# Designing a minibinder against an addiction module antidote protein

The target, an addiction module antidote protein from Gammaproteobacteria: MGKTAEFKTSDYLQSEQDRAEYLKVALESNDDKLILLAMREIIDSMGGMSQLSQDTGLARESLYRTLSKKGNPRFDTLIKLLDYIGLEIDFIPKHKKAV

The starting binder, a helical design of 66 residues: MSVQELLYEFYEKLKDIREKKGIKTRKEFRKEFKKILEKLPNLSPRAIAILFLAFALVIREFEDDQ

Modelled complex:
């Protein structure tokens, strides 16, 4: 638990609860690029693109493109990534929840 | 205050700190942000997540090769 001189977001994304809150906030920003950025940060906390490629069988080059600033992951890829990081999609009615 | 509003407020404050301190590299800014975090009171997990997203946005700006 060092007094490291440098802050790294990945050091603070070690639990599934912290990862879920981070993605939730990114989604609530209504900016799809922030969702990709948040996913990238979580992947970094779990061993990075190399480990992700090894664990999922997806090509490393494809993962870099998918999670890049200009990436647009296919839905099946997104589902795989969410499963990998320990999260699932839950649908909450927008009008019934807001109250 | 919405996530978007708070995110923008944190983002602007972090940019202002970067400019006032003349920070020019990601490494320097990561060090400065660590100091900022150490001085902050206990924030809710939601506020922390928003702050970290704002930080990531500022860090990403260094990729544009100023």
């Amino acid at each position: 638990m060092g007094k490291t001189a440098e802050f790294k977001t990945s050091d603070y994304l070690q639990s599934e609860q912290d990862r879920a809150e981070y993605l939730k906030v990114a989604l609530e920003s209504n900016d799809d690029k922030l969702i990709l950025l948040a996913m990238r940060e979580i992947i970094d906390s779990m061993g990075g693109m190399s480990q992700l490629s090894q664990d999922t069988g997806l090509a490393r080059e494809s993962l870099y493109r998918t999670l890049s600033k200009k990436g647009n992951p296919r839905f099946d890829t997104l589902i795989k990534l969410l499963d990998y990081i320990g999260l699932e999609i839950d649908f909450i009615p927008k009008h019934k929840k807001a109250v | 205050m919405s996530v978007q509003e708070l995110l923008y407020e944190f983002y602007e404050k972090l940019k202002d700190i970067r400019e006032k301190k003349g920070i020019k590299t990601r490494k320097e800014f990561r060090k400065e942000f660590k100091k900022i975090l150490e001085k902050l009171p206990n924030l809710s997990p939601r506020a922390i997540a928003i702050l970290f997203l704002a930080f990531a946005l500022v860090i990403r700006e260094f990729e544009d090769d100023q």

The site spans the target's Ala5 to Lys8 loop, helical residues between Thr9 and Glu41, and loop residues Asn30 and Lys69. All structures and binding effects here come from computation, not experiment. Each design is compared with the reference, the best so far, and its swaps carry forward only if it outperforms.

## R46A, A49N, L53I

Q: What do R46A, A49N and L53I do in the binder's third helix?

A: The design underperforms badly in silico. In the reference, binder Arg46 pairs with target Glu28, while binder Ala49 and Leu53 lie against the helix bearing target Tyr22. The variant cannot be placed reliably, so no single swap can be blamed.

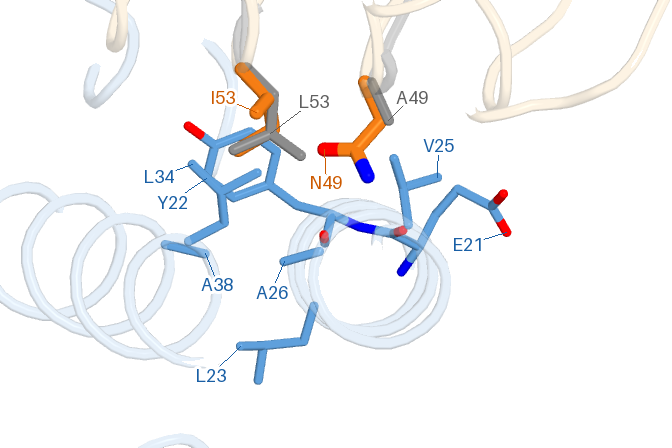
L53I and A49N overlaid on the reference pose near target Tyr22, Val25 and Ala26, with old side chains gray, new ones orange and target residues blue. Here and below, any dashes link polar atoms that lie close in one sampled model; some don't hold up in repeat predictions, and the text doesn't count them.

## K34N

Q: How does K34N, in the second helix, compare?

A: It ties with the reference in silico. Binder Lys34 hydrogen-bonds to target Tyr12, whereas the shorter asparagine rests against target Phe7. That bond appears dispensable, or the new contact makes up for it.

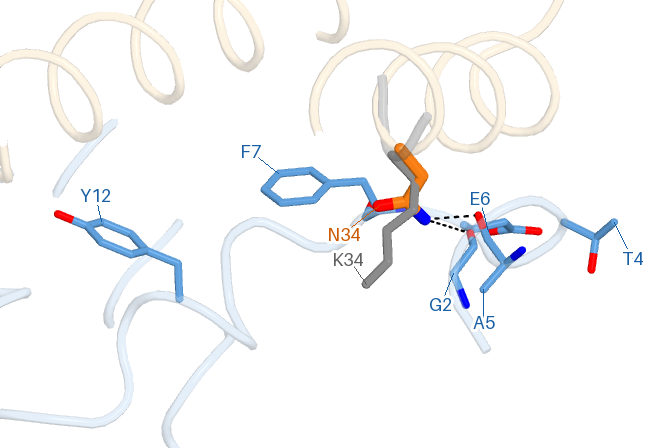
K34N with target Phe7 and Tyr12.

## K27Y, K31R, A56V

Q: What follows from K27Y, K31R and A56V?

A: Performance in silico is essentially unchanged. Binder Tyr27 and Arg31 keep the lysines' contact with target Glu6, and Arg31 adds a hydrogen bond to the backbone of target Thr4. Binder Val56 extends from target Leu37 to Glu41. Extra contacts alone do not guarantee a gain.

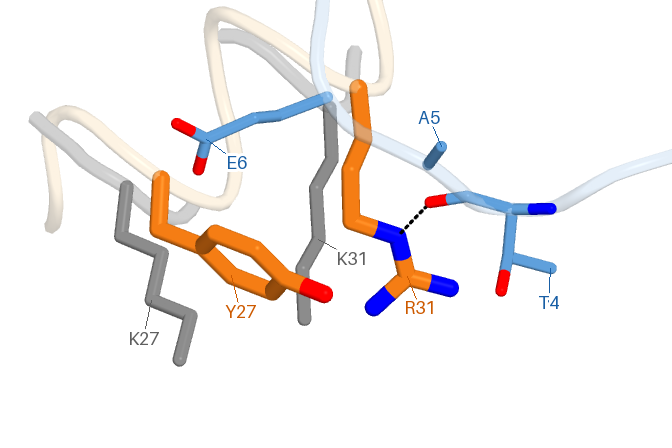
K31R and K27Y with target Thr4, Ala5 and Glu6.

## L7H, K34P, L53N

Q: How does the binder fare with L7H, K34P and L53N?

A: It underperforms by a wide margin in silico, and no dependable complex emerges. Binder Leu7 only grazes the target in the reference. Proline may disrupt the second helix, and polar asparagine may poorly replace binder Leu53 against target Tyr22 and Ala26, but these effects are not separated.

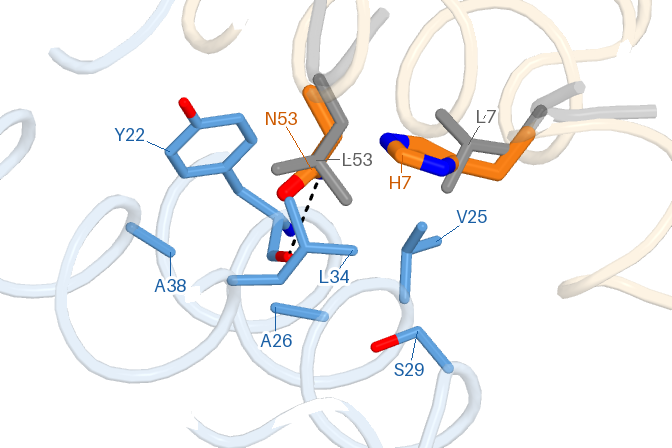
L53N and L7H with target Tyr22, Ala26, Ser29 and Leu34.

## L53F, F55S, A56R

Q: What happens with L53F, F55S and A56R?

A: Together they underperform in silico. Binder Phe53 covers more hydrophobic surface, and binder Arg56 forms a salt bridge with target Glu41. However, binder Ser55 gives up the phenylalanine's contact with target Phe7, and binder Arg30 loses its backbone pairing there. A looser hold on this loop may outweigh the additions.

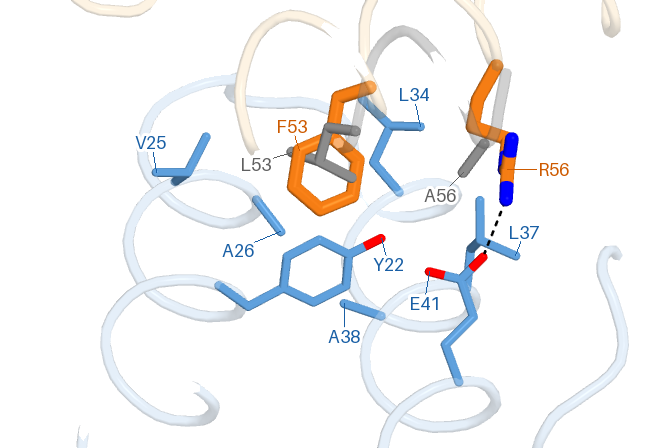
L53F and A56R with target Tyr22, Leu34, Leu37 and Glu41.

## Q4T, F33L, K34Q

Q: What is the effect of Q4T, F33L and K34Q?

A: This design underperforms in silico. Binder Thr4 preserves the hydrogen bond to the backbone of target Ser29. Binder Leu33 still meets target Phe7, and binder Gln34 trades target Tyr12 for Phe7. Binder Arg30, though, stops hydrogen-bonding to the backbone of that phenylalanine, a plausible cost.

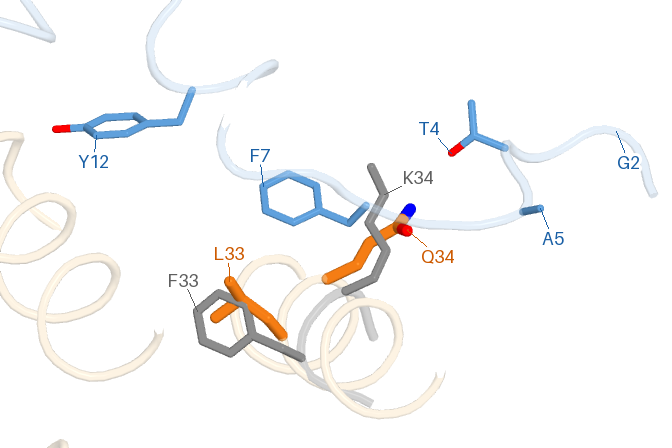
K34Q and F33L with target Phe7 and Tyr12.

## K13S

Q: What does K13S do in the first helix?

A: In silico, it matches the reference. Neither lysine nor serine makes lasting contact with the target, so this binder position seems to lie outside the interface.

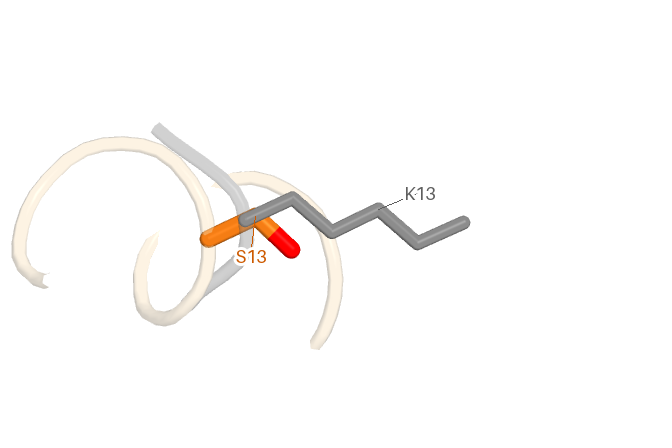
K13S, with no target residue close enough to draw.

## V3Y, Q4N, F52R

Q: How do V3Y, Q4N and F52R perform?

A: They underperform severely in silico, with no trustworthy binding arrangement. In the reference, binder Val3 and Gln4 meet target Ser29, and binder Phe52 lies against target Phe7 and Tyr12. Burying arginine's charge among those rings could be costly, though the other swaps may contribute.

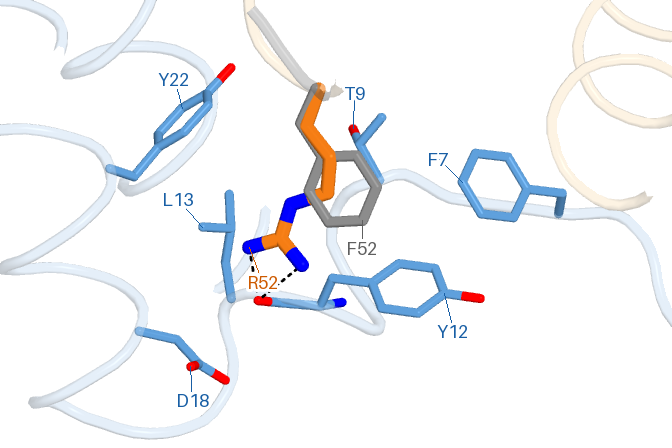
F52R with target Phe7, Tyr12 and Tyr22.

## Q4L

Q: What about Q4L on its own?

A: Leucine underperforms glutamine in silico. It still touches target Ser29, but its hydrocarbon side chain cannot hydrogen-bond to that residue's backbone as binder Gln4 does. This edge of the site seems to prefer a polar partner.

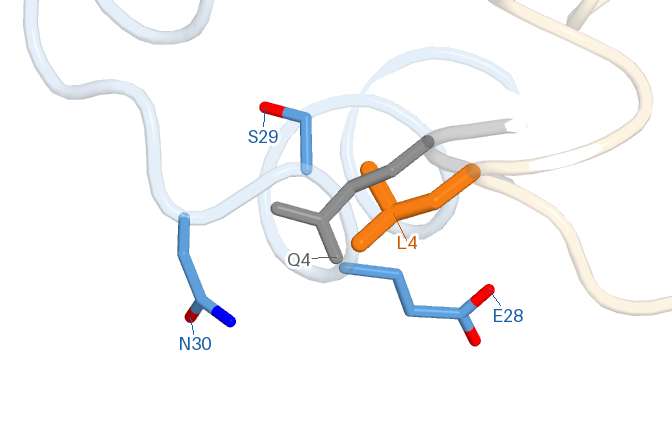
Q4L with target Glu28, Ser29 and Asn30.

## R60E

Q: What comes of R60E, a charge reversal in the third helix?

A: It outperforms in silico and becomes the reference. Binder Arg60 holds a positive charge near target Lys69, also positive. Glutamate removes that repulsion, forms a salt bridge with target Arg40 and touches target Leu37. Complementing this basic patch probably explains the gain.

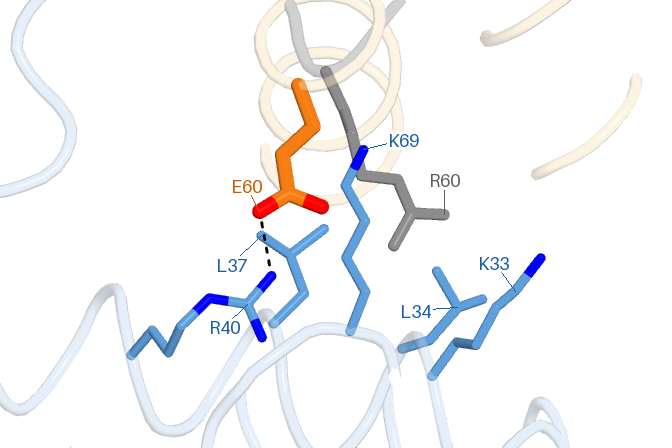
R60E with target Leu37, Arg40 and Lys69.

## A56S

Q: With binder Glu60 in place, how does A56S fare?

A: Serine outperforms alanine in silico, so this swap carries forward too. Binder Ser56 keeps the contact with target Leu37, while its hydroxyl hydrogen-bonds to target Thr9, Tyr22 and Glu41. It apparently satisfies these polar groups with little added bulk.

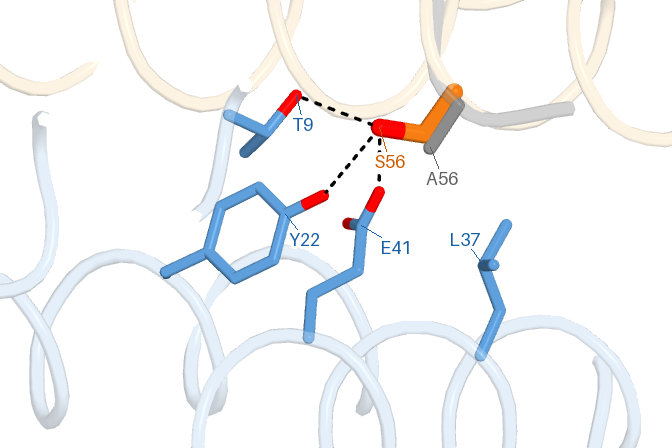
A56S with target Thr9, Tyr22, Leu37 and Glu41.

## K27H, K34M, S56L

Q: Where do K27H, K34M and S56L leave the binder?

A: They leave it underperforming in silico. Binder His27 gains a hydrogen bond to target Glu6, while binder Met34 loses the one lysine now makes to the backbone of target Thr4. Binder Leu56 reaches target Leu34 but forfeits all of serine's hydrogen bonds, a likely contributor.

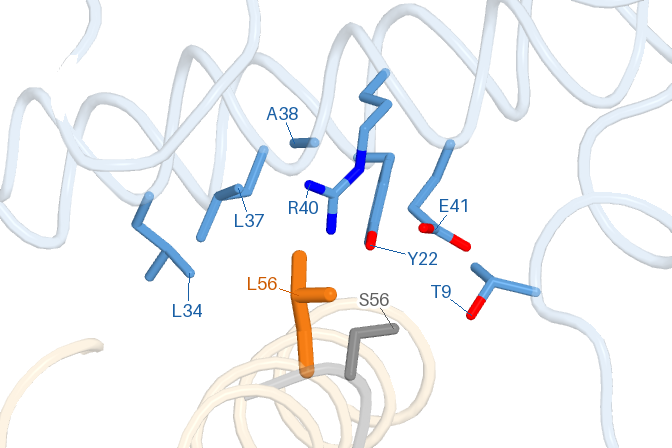
S56L with target Thr9, Tyr22, Leu34 and Glu41.

## K27E, F33I, F55Y

Q: What results from K27E, F33I and F55Y?

A: In silico, the combination underperforms. Binder Glu27 puts a negative charge beside target Glu6, and binder Ile33 loses touch with target Phe7. Binder Tyr55 hydrogen-bonds to that residue's backbone, but binder Arg30 no longer does. Both repulsion and a weakened loop contact may matter.

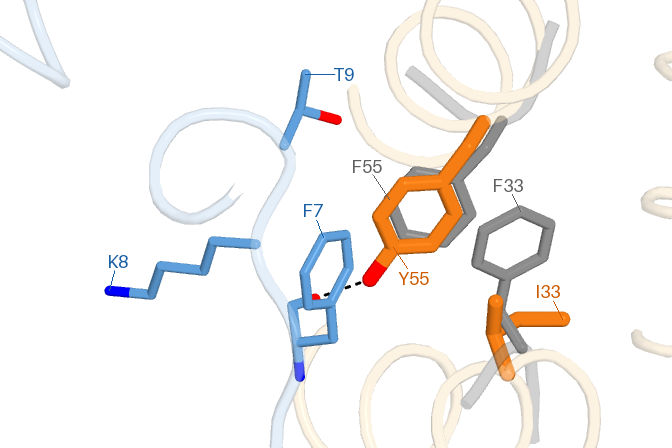
F55Y and F33I with target Phe7, Lys8 and Thr9.

## I50Q

Q: How does the third helix respond to I50Q?

A: The swap underperforms in silico. Like isoleucine, binder Gln50 lies against target Val25, but a polar amide is probably a poorer neighbor for that hydrophobic side chain. A new salt bridge between binder Arg46 and target Glu21 does not compensate.

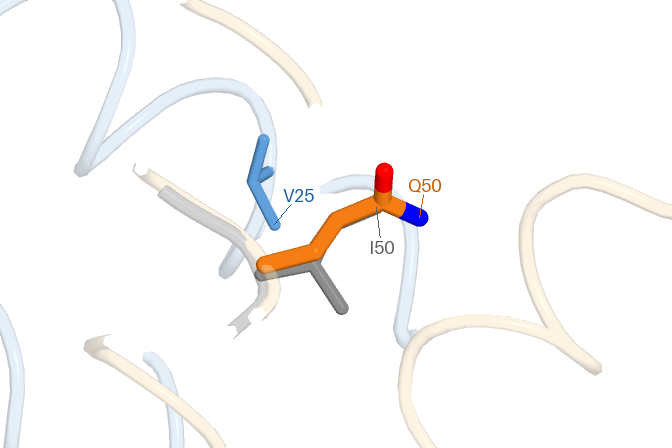
I50Q with target Val25.

## L7W, R30L, R46L

Q: What do L7W, R30L and R46L change?

A: The design underperforms heavily in silico, and the binder shifts position. Binder Trp7 now leans on target Val25 and Leu34. Binder Leu30 loses arginine's hold on the target's Glu6 to Lys8 stretch, and binder Leu46 exchanges the salt bridge with target Glu28 for contacts around Glu21. The added hydrophobic groups seem poor substitutes for those polar anchors.

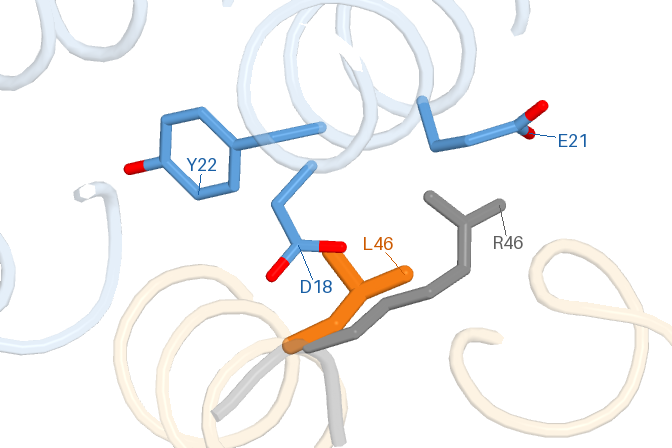
R46L with target Asp18, Glu21 and Tyr22, the old binder overlaid on the new pose.

## F52I

Q: How does F52I compare?

A: The two designs run about level in silico. Binder Ile52 keeps the contacts with target Phe7 and Tyr12 and adds Tyr22, while binder Ser56 loses its bond to target Thr9. An aromatic ring appears unnecessary here, but the reference retains Phe52.

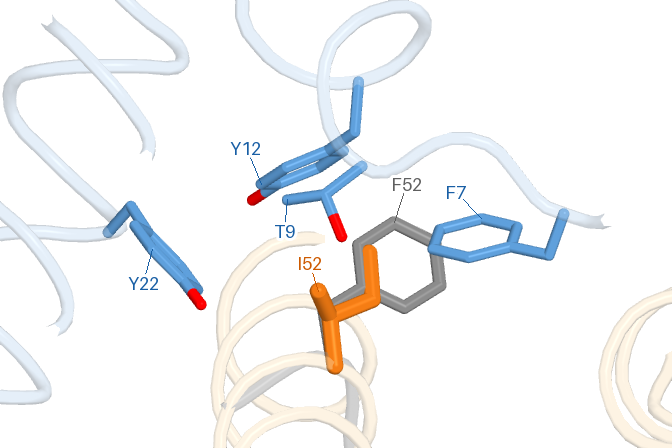
F52I with target Phe7, Thr9, Tyr12 and Tyr22.

## I50R

Q: What happens with I50R?

A: Arginine underperforms dramatically in silico. Where binder Ile50 sits against target Val25, Arg50 only brushes it and target Glu28, forming no salt bridge. A long, charged side chain seems ill suited here, though the contacts do not fully explain so large a drop.

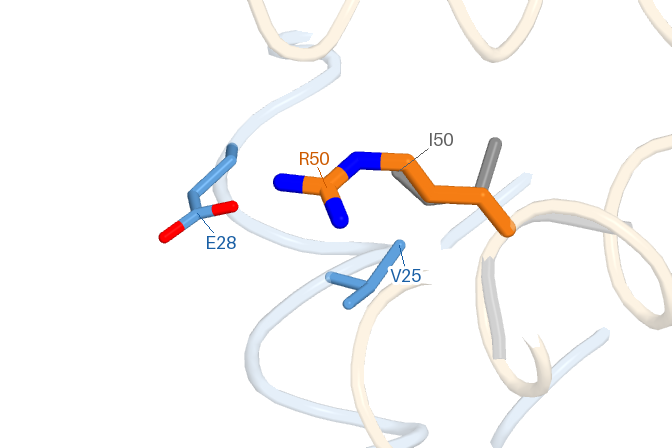
I50R with target Val25 and Glu28.

## L7H, K31Y, E60Q

Q: How do L7H, K31Y and E60Q fare?

A: The reference holds, as this design underperforms in silico. Binder His7 settles against target Leu34, and binder Tyr31 leaves target Ala5 and Glu6 for Thr4. Binder Gln60 replaces the salt bridge to target Arg40 with a hydrogen bond. Losing that charge may matter, although it is not isolated here.

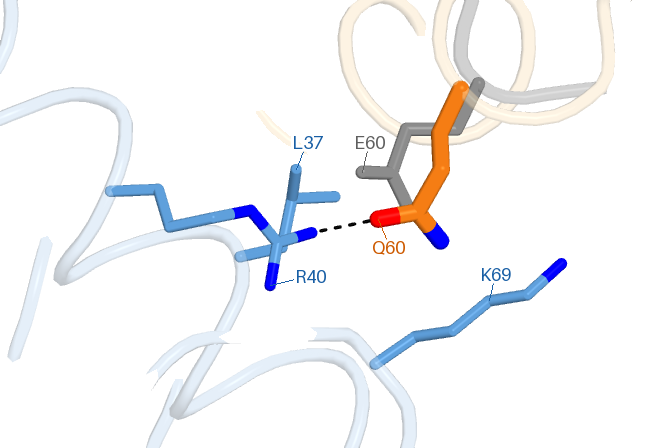
E60Q with target Leu37, Arg40 and Lys69.

## A49S, I50A, F52I

Q: What do A49S, I50A and F52I do together?

A: The design outperforms in silico and becomes the reference. Binder Ser49 keeps alanine's contacts with target Tyr22 and Val25 and adds a hydrogen bond to target Tyr12. Binder Ala50 largely withdraws from target Val25, and binder Ile52 again reaches target Tyr22. Since F52I alone is neutral, the gain probably involves the other swaps or the combination. It comes despite binder Gln4 losing its bond to target Ser29.

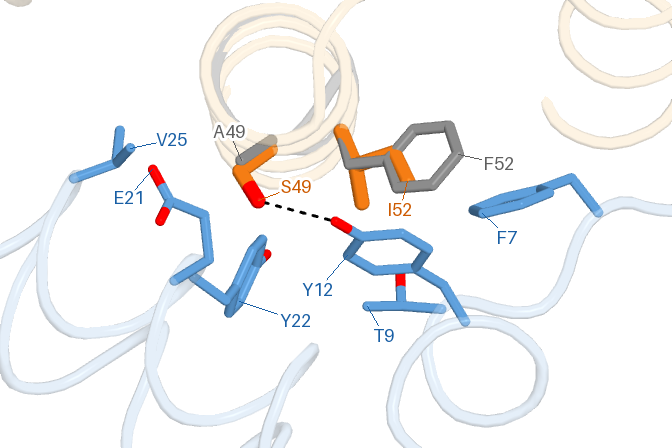
A49S and F52I with target Phe7, Tyr12, Tyr22 and Val25.

## The resulting binder

The best design carries A49S, I50A, F52I, A56S and R60E. It far outperforms the start in silico, with a confidently predicted interface.

Its sequence: MSVQELLYEFYEKLKDIREKKGIKTRKEFRKEFKKILEKLPNLSPRAISALILAFSLVIEEFEDDQ

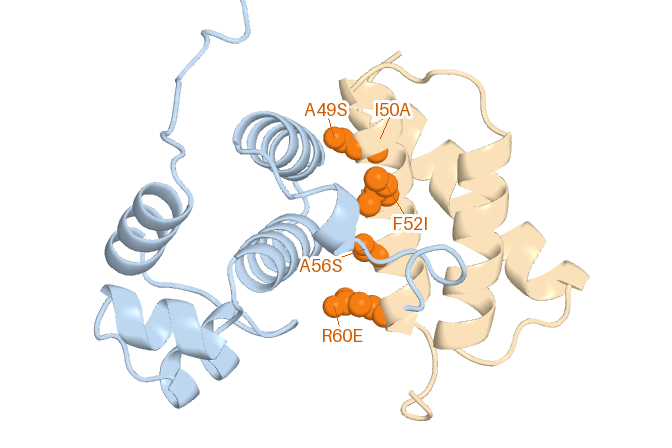
The final complex, with the target pale blue, the binder pale orange and side chains that differ from the start as orange spheres.

## What this target wants

The predictions favor a third helix that mixes hydrophobic and small polar side chains. Binder Ile52 (or phenylalanine), Leu53 and Leu57 cover target Phe7, Tyr12, Tyr22, Ala26 and Leu34. Binder Ser56 hydrogen-bonds to target Tyr22 and Glu41, and binder Glu60 pairs with target Arg40; each is supported by a single swap. Binder Ser49 and Ala50 are supported only in combination.

The better designs also keep binder Phe33 and Phe55 around target Phe7, binder Arg30 bonded to that residue's backbone, and binder Arg46 paired with target Glu28.

On the binder, the predictions argue against positive charge at position 60, long polar or charged side chains at 50, and leucine at 4. More tentatively, since the evidence comes from combined swaps, they disfavor bulky residues at 56, arginine at 52, glutamate at 27 and proline within the second helix.